The target is serine O-acetyltransferase from Aeromicrobium.

Target sequence: MPSDSRATFSTLVSSDLARYVGREAPWWTALPRGLSRPGLWATLVVRAQQRLHARGHRRAAALLRGVGVVTVGIDVDAGAQIGPGVWFEHPVGVVIGNGVVVGSGATLAQGVTLGVRQSLATSAADFPVLGDDVFVGARASVLGAVTVGDGAVVAAHSLVLDDVTPGATVVGVPARPVG

Starting nanobody (VHH), numbered sequentially along the chain: EVQLVESGGGVVQPGGSLRLSCAASGFSIDYFILHWVRQAPGKGPEWVSSIFRSGRTALYADSVKGRFTISRDNSKNTLYLQMNSLRPEDTALYYCARTLRPPRSPDDYLSIIDYSSQGTLVTVSS

The two are predicted to dock like this:
Amino acid sequence: MPSDSRATFSTLVSSDLARYVGREAPWWTALPRGLSRPGLWATLVVRAQQRLHARGHRRAAALLRGVGVVTVGIDVDAGAQIGPGVWFEHPVGVVIGNGVVVGSGATLAQGVTLGVRQSLATSAADFPVLGDDVFVGARASVLGAVTVGDGAVVAAHSLVLDDVTPGATVVGVPARPVG
Amino acid sequence: EVQLVESGGGVVQPGGSLRLSCAASGFSIDYFILHWVRQAPGKGPEWVSSIFRSGRTALYADSVKGRFTISRDNSKNTLYLQMNSLRPEDTALYYCARTLRPPRSPDDYLSIIDYSSQGTLVTVSS
């Protein structure tokens, strides 16, 4: 939950970097390391665009969103709240809507969509809230006003339209608990 | 160098309690999901409990629910397991482990561990 509301850019980047290198490293090494690591690059773009958005620089944040799309195929809205330590296994095709909240330590595979069920969503309440340490598998979609609990696993190609309890694994279209 | 060093094992009578500690060095536990695993004599490893990064959510094997409590103190870089109402079948080598992500399935626990401790023996007998 959002102790990250007061996280600095350097703290967020340091947390993210640790996911990619497996240890603590100085936050400023993230840029050179990101040149060969598309997921880390995606994370840097997302953190930068969120910082610009928070400071009121809407046009600059939109340009950085475009950079993410062009360079690594990630499309994350600047309004999305993504906790520290996010790991994009493969950023290509990841789409995250502006009202989405993701806790700390999330792992998101390629082609994941976190968004609304209908294009007419008008509030943050219409978007998913994902807890800490969630894993969302390749090409899975989490749509609408659902909560995905801490440690939940969404299997590849699954469509989540209902709440997922902490620690549960869900599979299918529509996704259902396994076991 | 990454190290996980556990302590607190020993011999205890049935119904007794023990508290295991697992101190980490060379890395910050802030970045990891932490686990306790046990291995009884002549058996394979058995997952016991997991705790997520914030410490607010923990999962337990059915065999230990209600008797064991996992906790973490990120400021001390230490993982704990409080074991109450111990039974002879709890006798095992207990070790701690770390992972970066939750398992994708119940069978995935051991395959995603990237580091584990050597273990501390807990013996429950009269």
């Amino acid at each position: 939950m959002p102790s990250d509301s007061r996280a600095t850019f350097s703290t967020l980047v340091s947390s993210d970097l640790a996911r990619y290198v497996g240890r603590e490293a100085p936050w400023w090494t993230a840029l050179p390391r990101g040149l060969s690591r598309p997921g880390l690059w995606a994370t840097l773009v997302v953190r930068a665009q969120q910082r610009l958005h928070a400071r009121g620089h809407r046009r600059a944040a939109a340009l950085l969103r475009g950079v993410g799309v062009v360079t690594v195929g990630i499309d994350v809205d600047a309004g999305a709240q993504i906790g520290p330590g996010v790991w994009f296994e493969h950023p290509v095709g990841v789409v995250i809507g502006n009202g989405v909240v993701v806790g700390s330590g999330a792992t998101l595979a390629q082609g994941v969509t976190l968004g609304v069920r209908q294009s007419l969503a008008t509030s943050a309440a219409d978007f998913p809230v994902l807890g800490d340490d969630v894993f969302v598998g390749a090409r899975a979609s989490v749509l609408g006003a659902v909560t995905v609990g801490d440690g939940a696993v969404v299997a590849a190609h699954s469509l989540v339209l209902d709440d997922v309890t902490p620690g549960a694994t869900v599979v299918g279209v529509p996704a259902r608990p396994v076991g | 160098e990454v190290q996980l060093v556990e302590s607190g094992g020993g011999v205890v009578q049935p119904g007794g309690s023990l508290r295991l500690s697992c101190a980490a060095s060379g890395f910050s536990i802030d970045y990891f999901i932490l686990h306790w695993v046990r291995q009884a004599p002549g058996k394979g490893p058995e997952w016991v409990s997991s705790i997520f990064r914030s410490g607010r959510t923990a999962l337990y094997a059915d065999s230990v629910k209600g008797r064991f409590t996992i906790s973490r103190d990120n400021s001390k870089n230490t993982l704990y397991l409080q074991m109450n109402s111990l039974r002879p079948e709890d006798t095992a080598l207990y070790y701690c482990a770390r992972t970066l992500r939750p398992p994708r399935s119940p069978d995935d626990y051991l395959s995603i561990i990237d580091y584990s401790s050597q273990g501390t023996l807990v013996t429950v007998s009269s």

Every structure and outcome here is a computed prediction, not a laboratory measurement.

The first design changes the binder from S to G at position 54 and from R to K at position 56. It scores about level with the starting sequence, which remains the parent, the best design so far. Binder S54 had a hydrogen bond to target D132, and R56 had salt bridges to target D132 and D150, whereas G54 and K56 only graze those residues. The contacts do not explain why these losses cost so little.

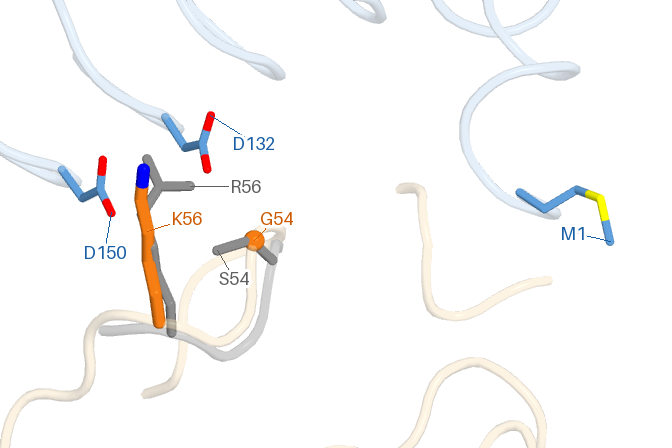
S to G at position 54 and R to K at position 56 near target D132 and D150, with old side chains gray, new ones orange and target residues blue. In every panel, a dashed line is a polar contact in that particular model; the description keeps to bonds found in a majority of the models.

Swapping L to Y at position 100 and R to K at position 104 is predicted to be harmless but no help, so the parent stays. Position 100 keeps its backbone hydrogen bond to target R19, a contact that need not depend on the side chain. Binder K104 still rests against target F135 but lacks the arginine's salt bridge to E89.

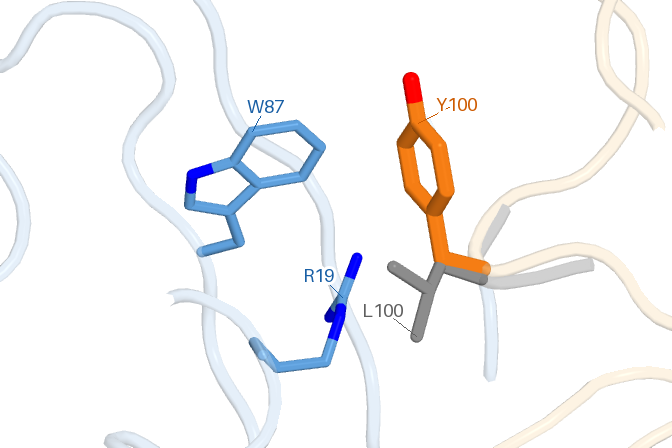
L to Y at position 100, with target R19 and W87.

With S to G at position 54 and R to N at position 101, the design comes out far ahead in the prediction and becomes the parent. Binder R101 only brushed target T107, while N101 hydrogen-bonds to target R19, including its backbone, and packs against W87. A short, neutral amide probably suits the surroundings of a target arginine better than another positive charge does. G54 again gives up the serine's hydrogen bond. Elsewhere, binder T57 gains contact with target P166, L59 leaves target G167, and L100 loses its backbone bond to target R19. Neither swap is tested alone, so the gain belongs to the pair.

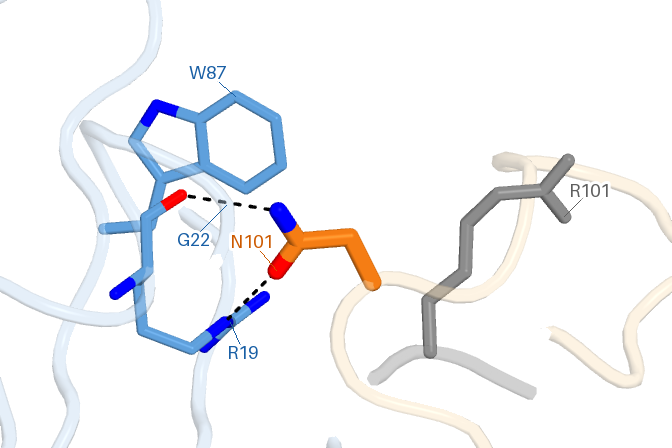
R to N at position 101, with target R19, G22 and W87 and the old binder laid onto the new pose.

A design with F to Y at position 27 and F to L at position 52 scores far below the new parent and is dropped. Either ring at position 27 only skims target E24. Binder L52 keeps the phenylalanine's contacts with target D133 and D150 but no longer reaches G151, and binder T57 loses target P166. Leucine may cover this patch of loops less well than a broad, flat ring.

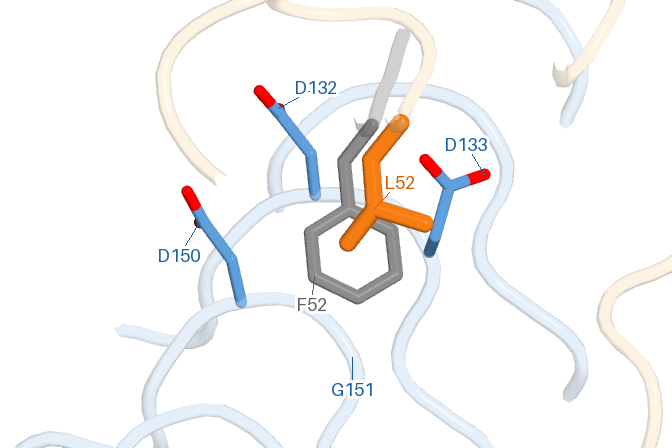
F to L at position 52, with target D132, D133, D150 and G151.

Changing F to Y at position 52 and R to I at position 104 is predicted to be very harmful, and neither swap is kept. In the parent, F52 lies against target D133, D150 and G151, while R104 pairs with target E89 and touches F135. The variant cannot be placed reliably, so its contacts are unknown. An added hydroxyl could crowd the first site, and isoleucine cannot form a salt bridge at the second.

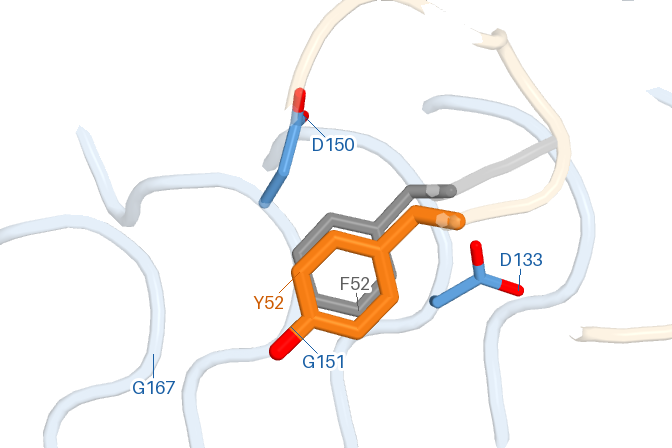
F to Y at position 52, with target D133, D150, G151 and G167.

The combination of Y to R at position 31 and R to K at position 104 comes out behind, leaving the parent in place. Binder Y31 lay against target S14, S15, A18 and E24. R31 adds a hydrogen bond to S14 and a salt bridge to E24 but loses A18, and binder S28 loses its backbone bond to E24. K104 gives up target E89 and F135 for a faint contact with V153. The new bonds apparently do not offset these losses.

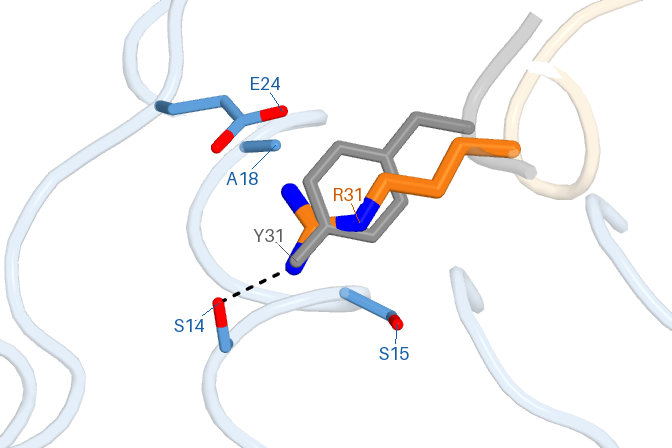
Y to R at position 31, with target S14, S15, A18 and E24.

Swapping Y to D at position 31 and S to G at position 105 is predicted to be helpful, and this design becomes the parent. Binder D31 trades the tyrosine's broad packing for a hydrogen bond to target S15, despite sitting near the like charge of E24. G105 lightly touches target V153 and T169, where serine had no stable contact. The gain could come from the new bond, from glycine's backbone freedom, or from both.

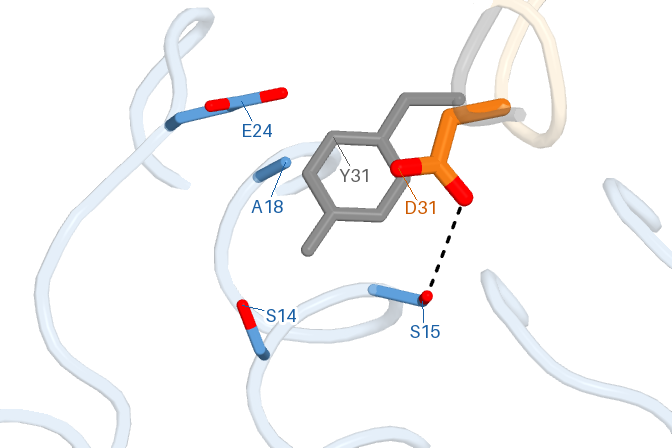
Y to D at position 31, with target S14, S15, A18 and E24.

A design carrying T to W at position 57 and P to Q at position 102 falls far behind this parent in the prediction and is set aside. Binder W57 still meets target D150 and P166 but lacks the threonine's hydrogen bond to D150. Q102 keeps target D133 and adds packing and a hydrogen bond to the backbone of G151, while binder P106 loses target T169. Losing the threonine's bond or the proline's rigidity may outweigh what glutamine adds.

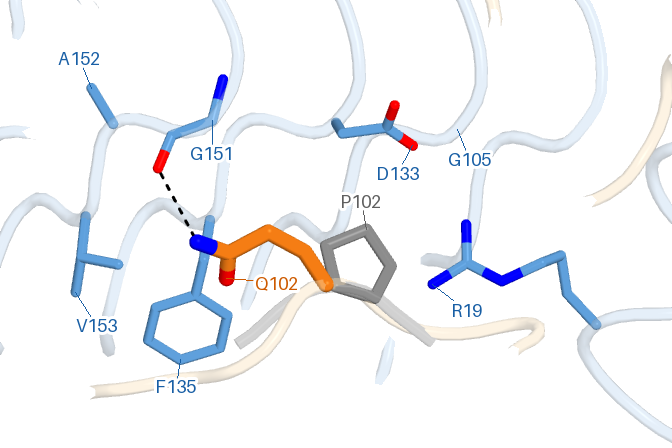
P to Q at position 102, with target D133, F135 and G151.

With N to R at position 101 and P to R at position 106, the design scores far below the parent, which stands. Binder R101 only grazes target R19, giving up the asparagine's hydrogen bond there and its packing against W87. R106 finds no lasting partner, whereas proline rested on target T169. Binder P102 gains target T107 and V134, apparently too little to compensate.

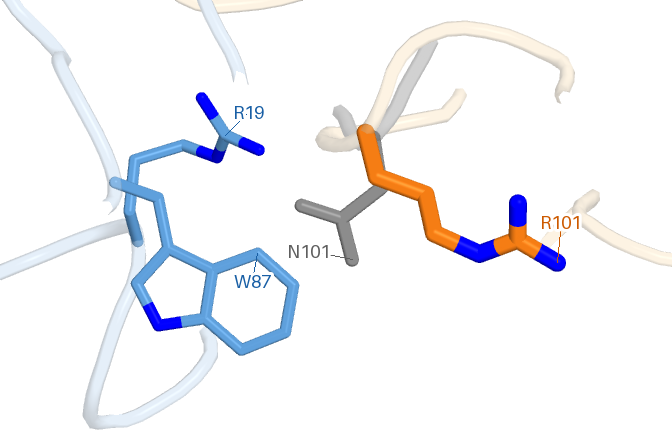
N to R at position 101, with target R19 and W87.

Changing G to A at position 26 and P to A at position 102 is predicted to be very harmful, so both swaps are discarded. Binder A26 loses only a glancing contact with target E24, and A102 sits against target D133 as proline did. The contacts explain little here. Glycine and proline both have unusual backbone preferences, so altered loop shape or flexibility is a possible cause.

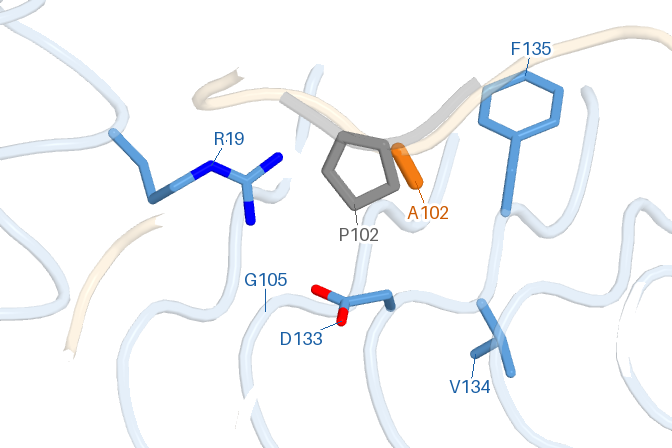
P to A at position 102, with target D133, V134 and F135.

The pairing of R to D at position 53 and L to I at position 100 comes out far behind and is not kept. The parent's R53 packs against target S104, G105 and D133, holding D133 by both a salt bridge and a backbone hydrogen bond, while L100 touches target R19 and G22. No dependable arrangement emerges for the variant. Aspartate would remove a like charge near target R19 but face the acidic D133, which plausibly repels it. Isoleucine may also contribute.

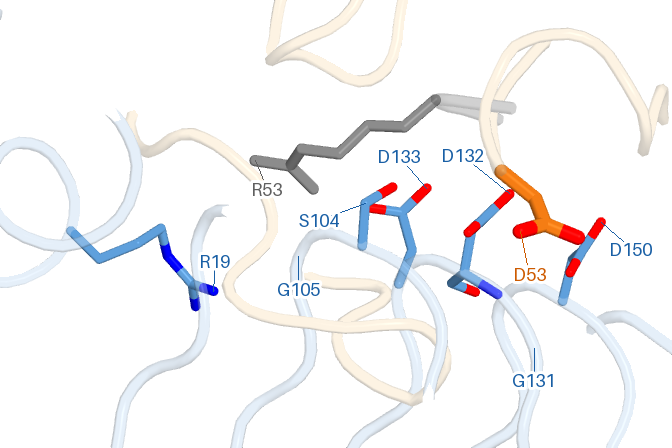
R to D at position 53, with target R19, S104, G105 and D133 and the variant laid onto the parent's pose.

Swapping F to R at position 27 and N to Q at position 101 scores far below the parent, which is retained. Binder R27 makes only faint contacts with target A18, G22, R23 and E24. Q101 merely brushes target R19, W87 and T107, without the asparagine's hydrogen bond or packing. Binder D31 is no longer close to target E24, but G54 loses the backbone bond it makes to target D132 in the parent. Since glutamine carries the same amide as asparagine, length may matter at position 101.

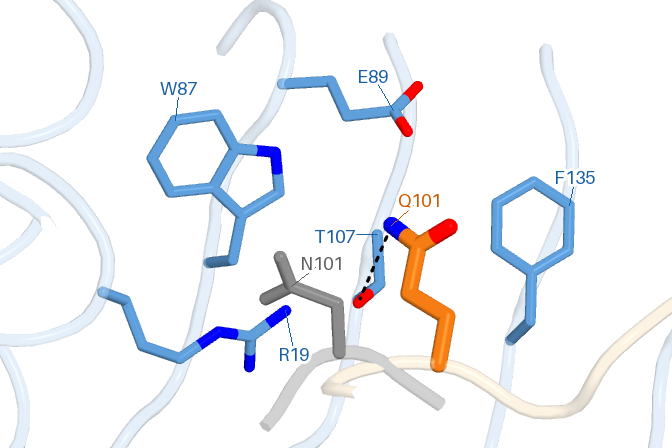
N to Q at position 101, with target R19, W87 and T107.

A design with R to K at position 53 and R to F at position 56 lands far behind in the prediction and is dropped. Binder K53 preserves the salt bridge and backbone bond to target D133, though it loses G105. F56 has no settled contact, so the salt bridges to target D132 and D150 disappear. That looks like the larger loss, as an uncharged ring offers little to carboxylates.

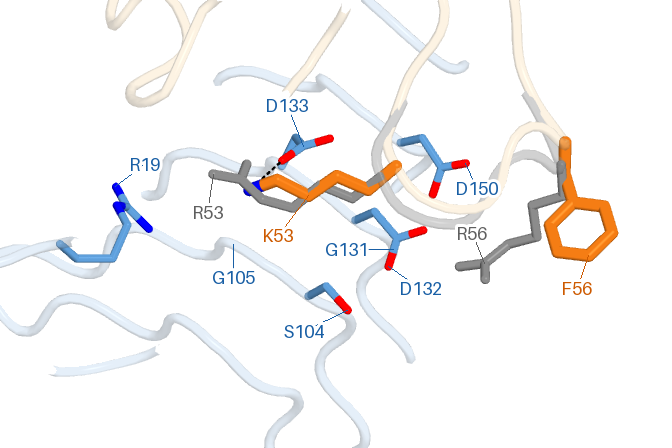
R to K at position 53 and R to F at position 56, with target G105, D132, D133 and D150.

Together, G to P at position 54 and R to Y at position 56 are predicted to be very harmful, and the parent is unchanged. The variant's placement is too uncertain to assign contacts. Proline restricts the backbone and lacks an amide hydrogen, which could disrupt the bond between binder G54 and target D132. Tyrosine cannot replace the arginine's charge beside target D132 and D150.

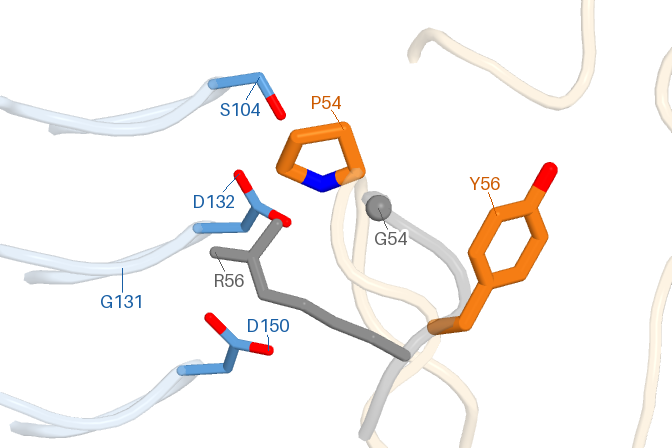
G to P at position 54 and R to Y at position 56, with target D132 and D150 and the variant laid onto the parent's pose.

With R to K at position 56 and N to R at position 101, the design scores far below the parent and is set aside. Here binder K56 keeps the salt bridges to target D132 and D150. R101 touches target W87 but makes no hydrogen bond to R19. Binder D31 loses its bond to target S15 and L100 leaves target G22, although P102 gains target T107, V134 and F135. These contacts point toward position 101 as the likelier cause.

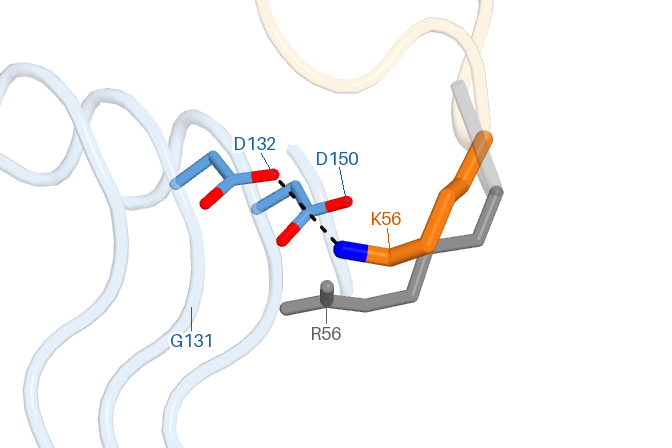
R to K at position 56, with target G131, D132 and D150.

Changing G to S at position 26 and D to K at position 31 comes out behind in the prediction, and neither swap is carried forward. Binder S26 loses the glycine's light contact with target E24. K31 packs against E24 without forming a salt bridge and lacks the aspartate's hydrogen bond to target S15. As with arginine at this position, an opposite charge near E24 seems insufficient to improve the design.

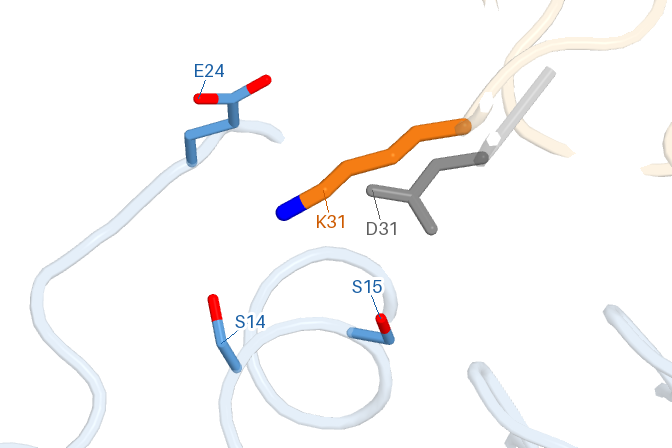
D to K at position 31, with target S14, S15 and E24.

The best design overall carries Y to D at position 31, S to G at position 54, R to N at position 101 and S to G at position 105. It scores far above the start, and its interface is predicted with confidence.

Final sequence: EVQLVESGGGVVQPGGSLRLSCAASGFSIDDFILHWVRQAPGKGPEWVSSIFRGGRTALYADSVKGRFTISRDNSKNTLYLQMNSLRPEDTALYYCARTLNPPRGPDDYLSIIDYSSQGTLVTVSS

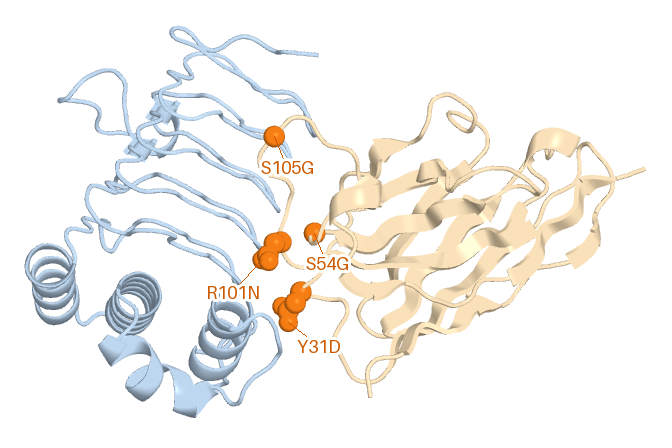
The whole final complex, with the target pale blue, the binder pale orange and the side chains that differ from the start as orange spheres.

The predictions favor a binder that meets the target's acidic loops with positive charge: R53 against target D133, R56 against target D132 and D150, and R104 against target E89. Lysine at 56 or 104 is tolerated in some combinations but appears in no improved design. Around these charges, the favored binder packs I33, F52 and P102 against target D133, and uses the backbone of G54 and the small, polar T57 to hydrogen-bond to target D132 and D150, respectively.

Short polar side chains are favored toward the target's helix, with binder N101 bonding to target R19 while resting on W87, and binder D31 bonding to target S15. Binder S28 and L100 add contacts nearby, while P106, next to the flexible G105, touches target T169.

The predictions disfavor longer side chains at binder position 101, positive ones at 31, an acid at 53, aromatic rings at 56 or 57, proline at 54, and replacement of F52 or P102. Because every design changes two positions at once, these preferences for single residues remain inferences.